User: The target is a heterocyst differentiation protein from cyanobacteria, and the binder is a 66-residue minibinder.

Target sequence: MEKIEQYRQSIEELLISHADSDSSDLDIESQLILDTKNAHYQLLELGWEGMKRIYNCVMHLDIKDGKIWIQRNMIDVDIAQELLEIGIKKEDIVLGLHPPYKRPYTGYGVA

Starting design: RKVLTPAELLLRQKRIFEEIASDVKAKVGSEVSLEGFEKVVKNFTEEMREFAEENGVEDLFYEIMQ

Backbone model:
């Protein structure tokens, strides 16, 4: 399997697993946005908490130049570690949710 | 799985800061200058302060960064 196709499959499976297992509130729905053509992958939460509108991107990953970018992580799970456990190379994981100055200190890839 | 509150996100940032700061501090004098270490600390602190201000958790920021 080509590396890029492996990365796409890994991201989709990871997001699906979080969508299936994180729904503990009946009034809040998870939605997967899988734009495979442009390599943008999001998990959204939306609904209502009483009178409060919930509309939040919980996870956002991209594939860019052969690397997986973690652009947003609002949950208590270390997504980068999960990608490592799947077998993704650490140098191919970029923590886009950190400012550029911080990325060299994380041990993950740099853009 | 739990979506984190702003307070919990700030605490996660602090744990990441402490891990990186500890690693960088251990390299002062061999791979990193003292000034470089101090800049890393300053940048992390500013990043956390701005997050706390945007998300209404300034009181927590001042409590945990003391």
């Amino acid at each position: 399997m080509e590396k890029i196709e492996q990365y796409r499959q890994s991201i989709e499976e990871l997001l699906i697993s979080h969508a299936d297992s994180d729904s503990s509130d009946l009034d809040i729905e998870s939605q997967l946005i899988l734009d495979t053509k442009n390599a943008h992958y999001q998990l959204l939460e939306l609904g209502w908490e009483g009178m409060k509108r919930i509309y939040n991107c919980v996870m956002h990953l991209d594939i860019k130049d052969g690397k997986i970018w973690i652009q947003r992580n609002m949950i208590d799970v270390d997504i980068a570690q999960e990608l490592l456990e799947i077998g993704i190379k650490k140098e191919d994981i970029v923590l886009g949710l950190h400012p550029p100055y911080k990325r060299p200190y994380t041990g993950y890839g740099v853009a | 799985r739990k979506v984190l509150t702003p307070a919990e996100l700030l605490l996660r940032q602090k744990r990441i800061f402490e891990e990186i700061a500890s690693d960088v501090k251990a390299k002062v004098g061999s791979e990193v200058s003292l000034e470089g270490f101090e800049k890393v600390v300053k940048n992390f602190t500013e990043e956390m302060r701005e997050f706390a201000e945007e998300n209404g958790v300034e009181d927590l920021f001042y409590e945990i960064m003391q």

How does this design sit on the target?

Advisor: It uses an N-terminal loop and two helices. In the loop, binder Leu4 lies against target Met74, Ile75 and Asp76, and from the first helix Arg12 reaches the target backbone nearby. Binder Ile20, Val24 and Val40 gather around target Tyr105, while Asn43, Phe44 and Glu47 of the second helix meet a patch of target Pro99, Tyr101 and Lys102. Nothing here comes from an assay: the structures and all effects on binding are a model's predictions.

User: Call the best design so far the parent, and make each step on it. What does Glu47→Lys do?

Advisor: Predicted affinity decreases. Binder Glu47 rests on target Pro99, hydrogen-bonds to Tyr101 and forms a salt bridge with Lys102. With lysine, the binder cannot be placed reliably, plausibly because an attraction to target Lys102 becomes a repulsion.

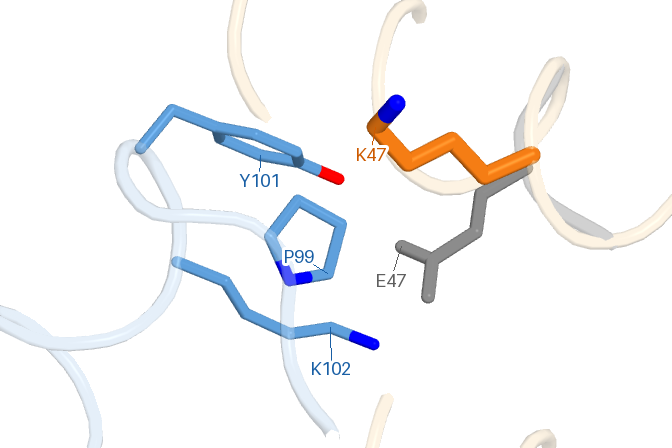
Glu47→Lys laid onto the parent's pose, with the old side chain gray, the new one orange, and target Pro99, Tyr101 and Lys102 blue. In every panel, a dashed line is a polar contact in that particular model; only those that persist from model to model count as bonds in the text.

User: And Glu47→Tyr?

Advisor: This is also a predicted loss, with an uncertain pose. Tyrosine is neutral, so repulsion alone cannot explain both results. The position seems to need the carboxylate that pairs with target Tyr101 and Lys102.

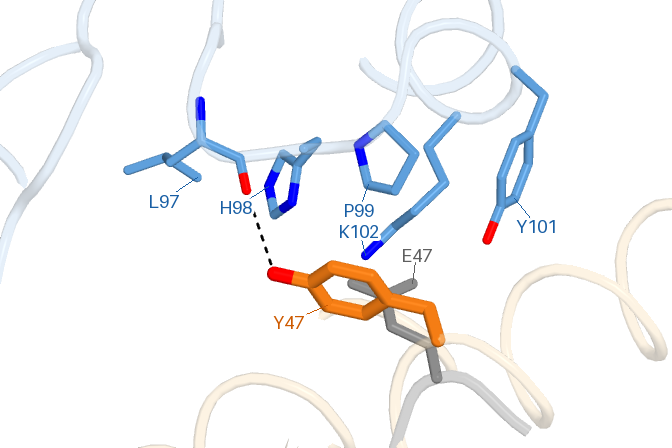
Glu47→Tyr beside target His98, Pro99, Tyr101 and Lys102.

User: What about Asn43→Met/Phe44→Asp?

Advisor: The variant is a poorer predicted binder. In the parent, both residues make backbone hydrogen bonds to target Tyr101, with Asn43 lying against that tyrosine and Phe44 against target Lys102. The variant has no dependable pose. A short, charged aspartate may replace the ring's packing badly, but the two substitutions cannot be separated.

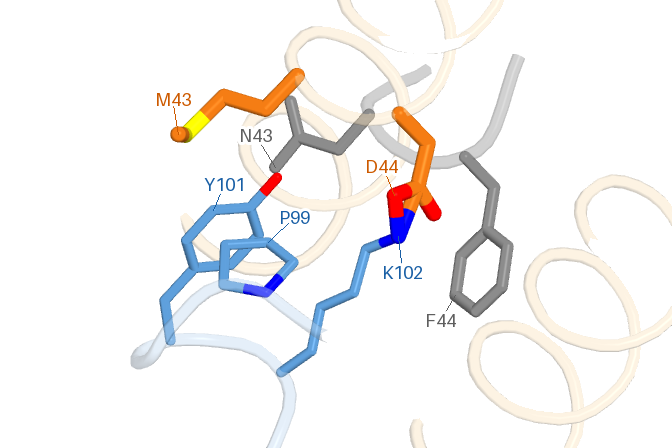
Asn43→Met/Phe44→Asp with target Pro99, Tyr101 and Lys102.

User: How does Arg12→Thr fare?

Advisor: It gives a predicted loss. Binder Arg12 hydrogen-bonds to the backbone of target Asn73 and Ile75, and without it the model is unsure where the binder sits. Threonine is probably too short to span that gap.

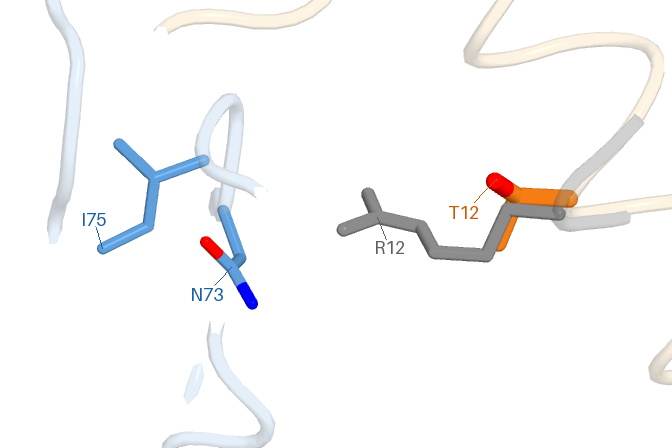
Arg12→Thr near target Asn73 and Ile75.

User: What happens with Ile20→Val?

Advisor: Predicted affinity decreases, so the starting design remains the parent. Binder Ile20 leans on target Tyr105. Valine is one carbon smaller and may fill the space less well, though its pose is too uncertain to confirm that.

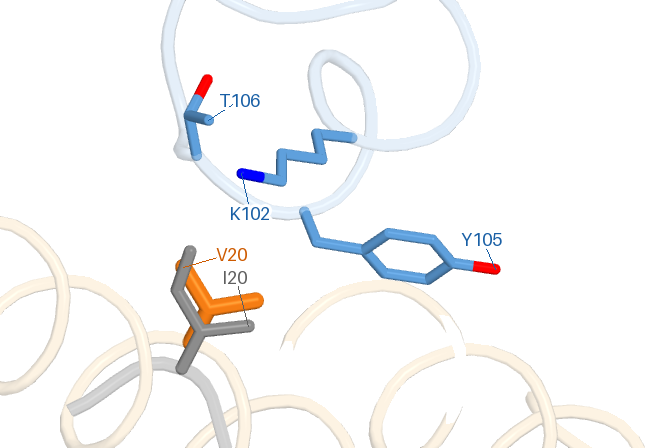
Ile20→Val with target Lys102, Tyr105 and Thr106.

User: And Gly36→Glu?

Advisor: That is a predicted gain, and Glu36 is carried forward. The glycine, in the binder's second helix, has no steady contact with the target, whereas glutamate hydrogen-bonds to target Tyr105. The new bond is a likely cause, and replacing a flexible glycine may also steady the helix.

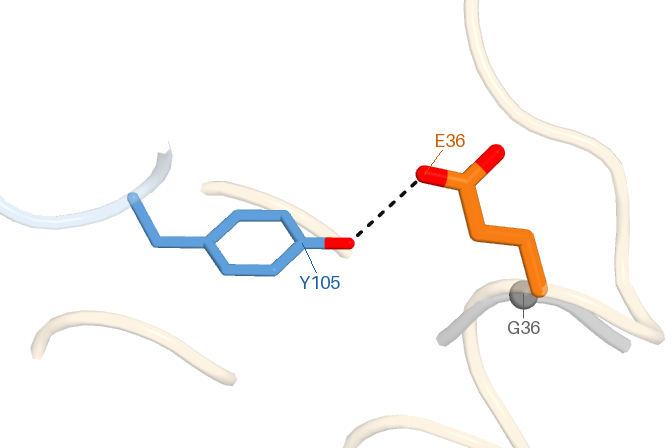
Gly36→Glu beside target Tyr105.

User: What does Val40→Leu do?

Advisor: Predicted affinity increases, making this the new parent. Binder Val40 touches only target Tyr105, while leucine keeps that contact and also reaches Tyr101. The longer hydrophobic side chain appears to suit a surface formed by both aromatic rings.

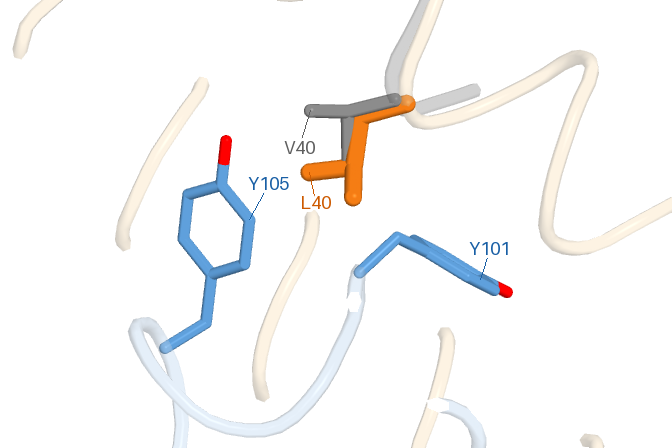
Val40→Leu with target Tyr101 and Tyr105.

User: How about Arg1→Ser?

Advisor: Predicted affinity is about the same, and the parent keeps Arg1. In this parent, the arginine forms salt bridges with target Asp22 and Glu45, hydrogen-bonds to Ser30 and the His18 backbone, and touches Ile75. Serine manages a hydrogen bond to target His18 and the Ile75 contact. Salt bridges at a mobile chain end may be worth less than they appear.

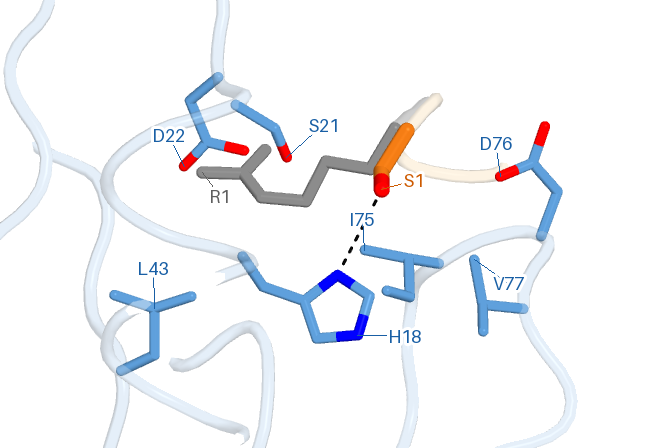
Arg1→Ser among target His18, Asp22 and Ile75.

User: What comes of Leu4→Glu/Leu40→Ile?

Advisor: A large predicted loss, with no trustworthy pose. Binder Leu4 pairs its backbone with target Met74 and packs along Met74, Ile75 and Asp76. Glutamate would bring a charge to that partly hydrophobic surface, next to an acid. Isoleucine branches closer to the backbone than Leu40 and may not reach both target tyrosines. Either substitution, or both, could be responsible.

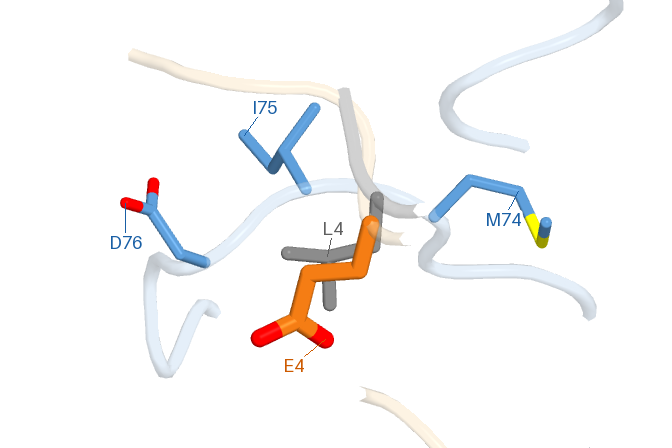
Leu4→Glu against target Met74, Ile75 and Asp76.

User: And Asn43→Phe/Phe44→Trp?

Advisor: This is a poorer predicted binder. Both positions keep their backbone hydrogen bonds to target Tyr101 and their packing partners. Elsewhere, binder Ile20 gains a contact with target Thr106, and binder Arg1 loses its salt bridge to target Asp22. These changes do not clearly explain the result, but the bigger rings find no new partners.

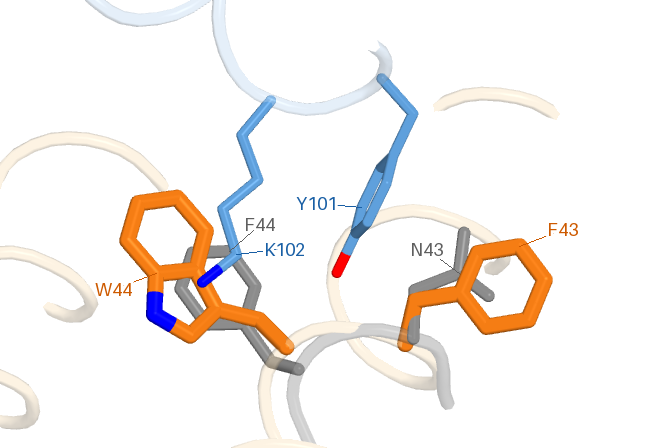
Asn43→Phe/Phe44→Trp beside target Tyr101 and Lys102.

User: What about Phe44→Met?

Advisor: It is a better predicted binder and becomes the parent. The backbone hydrogen bond to target Tyr101 stays, while packing shifts from target Lys102 to Tyr101. Flexible methionine may fit against that ring more easily than a rigid aromatic does. The predicted gain comes even though binder Lys2 loses its hydrogen bonds to target Asp76.

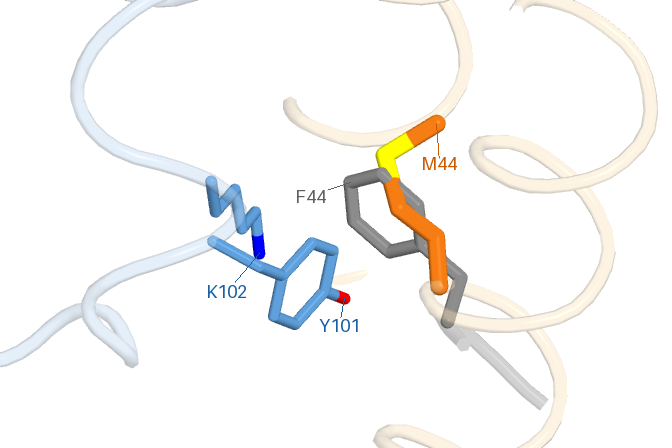
Phe44→Met with target Tyr101 and Lys102.

User: How does Val3→Ala/Leu9→Arg turn out?

Advisor: Predicted affinity decreases. Binder position 3 only grazes the target with either residue. At position 9, in the first helix, arginine preserves leucine's contact with target Met74 but brings a positive charge near target Arg72. Binder Met44 also picks up a contact with target Lys102. Repulsion is a reasonable explanation, although this step does not isolate it.

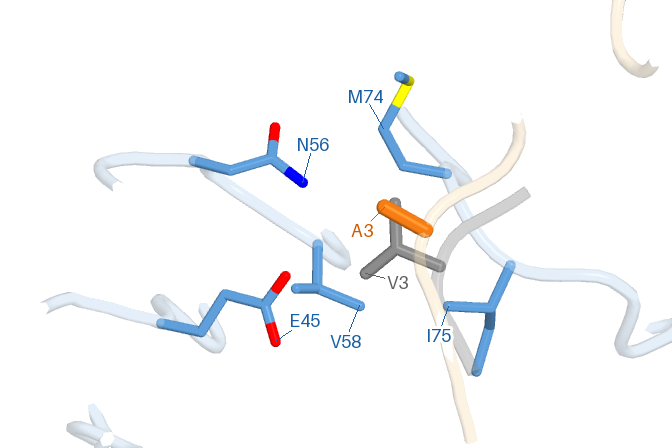
Val3→Ala near target Glu45, Asn56, Val58, Met74 and Ile75.

User: And Arg1→Ser/Lys2→Trp?

Advisor: The pair brings a predicted gain, and both are kept. Binder Lys2 only brushes the target, whereas tryptophan settles against target His18, Asp22, Leu43, Val58 and Ile75 and hydrogen-bonds to Glu45. Its broad ring and NH group seem well matched to a hydrophobic patch with an acid alongside.

Binder Ser1 hydrogen-bonds to target Asp25 and Glu45, replacing arginine's contacts with His18, Ser30 and Ile75. Binder Val3 now rests on target Glu45, Asn56 and Met74, while binder Ile20 leaves target Tyr105. Since Arg1→Ser alone is neutral in an earlier parent, tryptophan is the likelier cause.

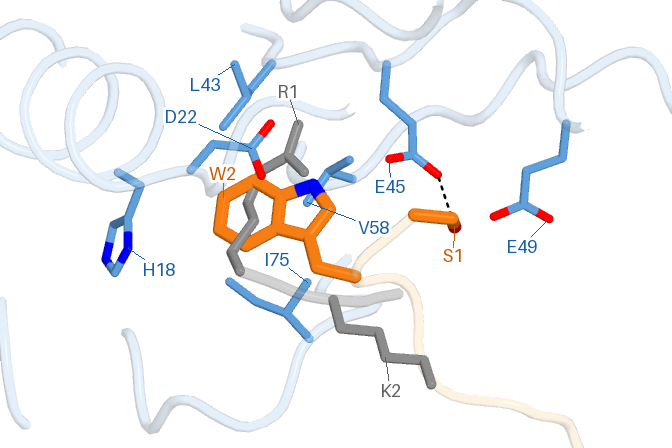
Arg1→Ser/Lys2→Trp, with the old binder laid onto the new pose, among target His18, Asp22, Leu43, Glu45, Val58 and Ile75.

User: What does Thr5→Asn/Ile16→Glu do?

Advisor: Predicted affinity is essentially unchanged, and the parent stands. Binder position 5, in the loop, has no steady target contact before or after. Ile16, in the first helix, lies on target His98, which glutamate hardly meets, so that contact may contribute little.

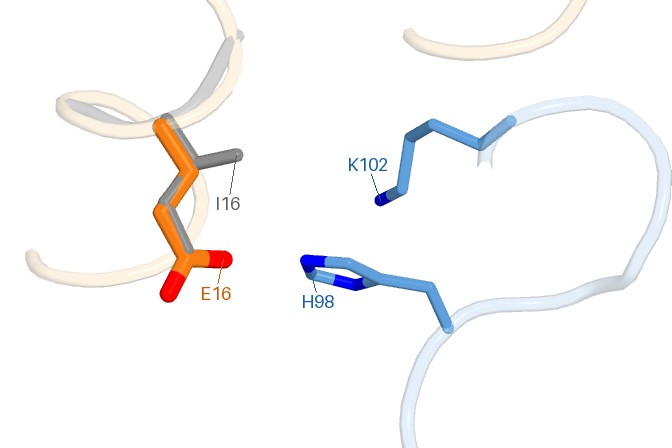
Ile16→Glu near target His98 and Lys102.

User: How about Leu9→Phe?

Advisor: The result is a predicted loss. Both side chains sit against target Met74, so the contacts do not explain it. A rigid ring may simply fit there less comfortably than leucine.

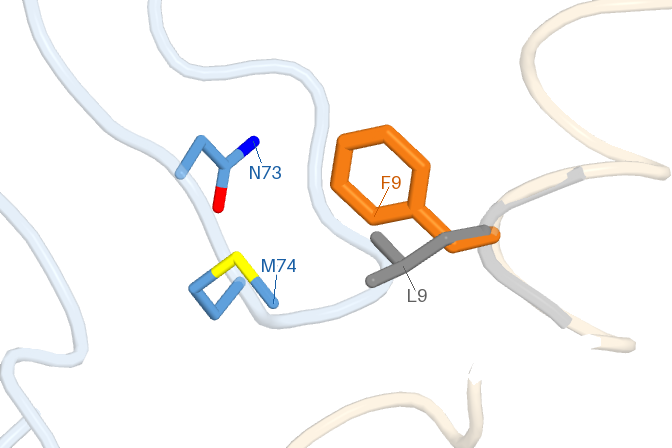
Leu9→Phe beside target Asn73 and Met74.

User: And Val3→Thr?

Advisor: There is no clear predicted change, so Val3 stays. Threonine keeps the contact with target Met74 but gives up those with Glu45 and Asn56. It is close to valine in shape, which may be enough at this loop position.

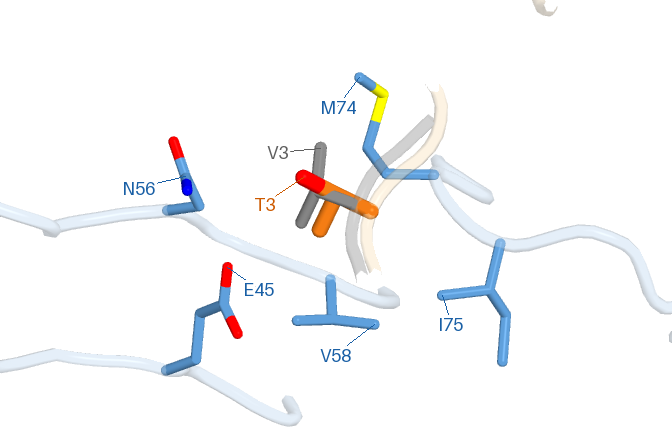
Val3→Thr with target Glu45, Asn56 and Met74.

User: What does Ile16→Glu do by itself?

Advisor: Predicted affinity holds about level, and the substitution is not kept. Packing against target His98 again fades, while binder Ser1 gains a backbone hydrogen bond to target Glu49. This supports reading position 16 as tolerant.

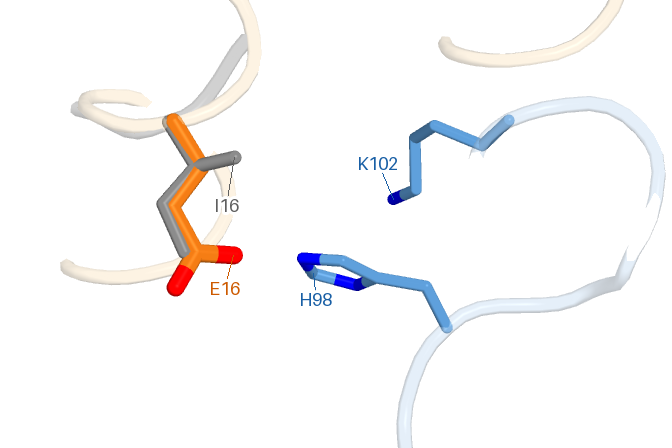
Ile16→Glu alone, with target His98 and Lys102.

User: And Trp2→Lys/Ile16→Glu?

Advisor: That makes a poorer predicted binder. Lysine recovers backbone hydrogen bonds with target Asp76 but lacks tryptophan's broad packing and its bond to Glu45. The neighbors shift too: binder Ser1 trades target Glu45 for His18 and Ile75, and binder Val3 trades target Asn56 and Met74 for Val58. Binder Glu16 again just skims target His98. Because Ile16→Glu alone is neutral, the predicted loss points to the removal of Trp2.

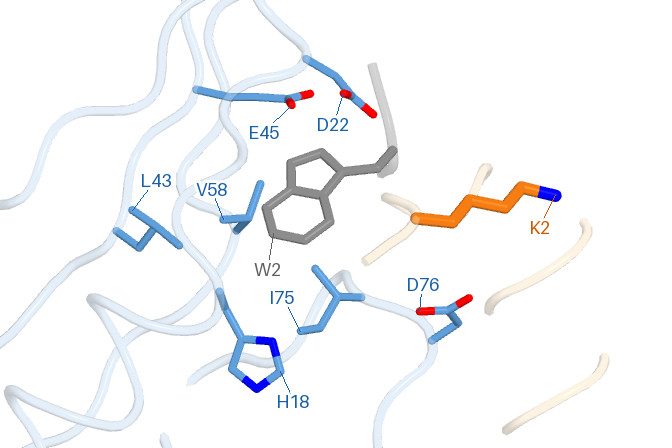
Trp2→Lys among target His18, Leu43, Glu45, Val58, Ile75 and Asp76.

User: What happens with Ile20→Asp/Glu47→Ile?

Advisor: Predicted affinity decreases sharply, and the model finds no convincing placement. In the parent, binder Ile20 packs against target Lys102, and binder Glu47 engages target Pro99, Tyr101 and Lys102. Isoleucine cannot make glutamate's polar bonds, and aspartate is a poor substitute for a hydrophobic side chain. Both positions are sensitive in earlier steps, so both may contribute.

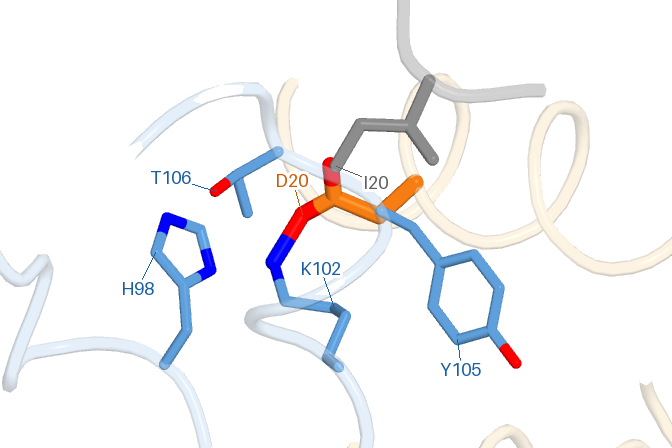
Ile20→Asp near target His98, Lys102, Tyr105 and Thr106.

User: Which design is best overall?

Advisor: The one carrying Arg1→Ser/Lys2→Trp/Gly36→Glu/Val40→Leu/Phe44→Met. It is a far better predicted binder than the start, and its interface is modelled with confidence.

Its sequence: SWVLTPAELLLRQKRIFEEIASDVKAKVGSEVSLEEFEKLVKNMTEEMREFAEENGVEDLFYEIMQ

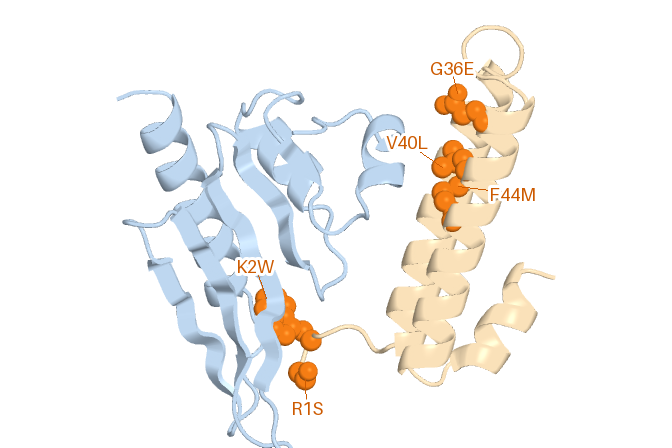
The whole final complex, with the target pale blue, the binder pale orange, and side chains that differ from the start as orange spheres.

User: What does this target want from a binder?

Advisor: The predictions favor covering two areas. Around target Met74 and Ile75, they favor a binder tryptophan at position 2, reaching target Leu43, Val58 and Glu45. They also favor leucine at 9, probably leucine at 4, and arginine at 12 to hydrogen-bond to the target backbone.

On the target helix bearing Tyr101, Lys102 and Tyr105, they favor non-aromatic hydrophobic side chains from the binder, namely Ile20, Leu40 and Met44. These are flanked by glutamates at 36 and 47 that hydrogen-bond to the tyrosines, with Glu47 also pairing with target Lys102.

Binder positions 1, 3, 5 and 16 accept some change with little predicted effect. The predictions argue against replacing Glu47, shortening Arg12 or Ile20, and putting phenylalanine at 9. Less directly, since the evidence comes from paired substitutions, they also disfavor acids at 4, 20 or 44, a positive charge at 9 near target Arg72, and bulkier aromatics at 43 and 44.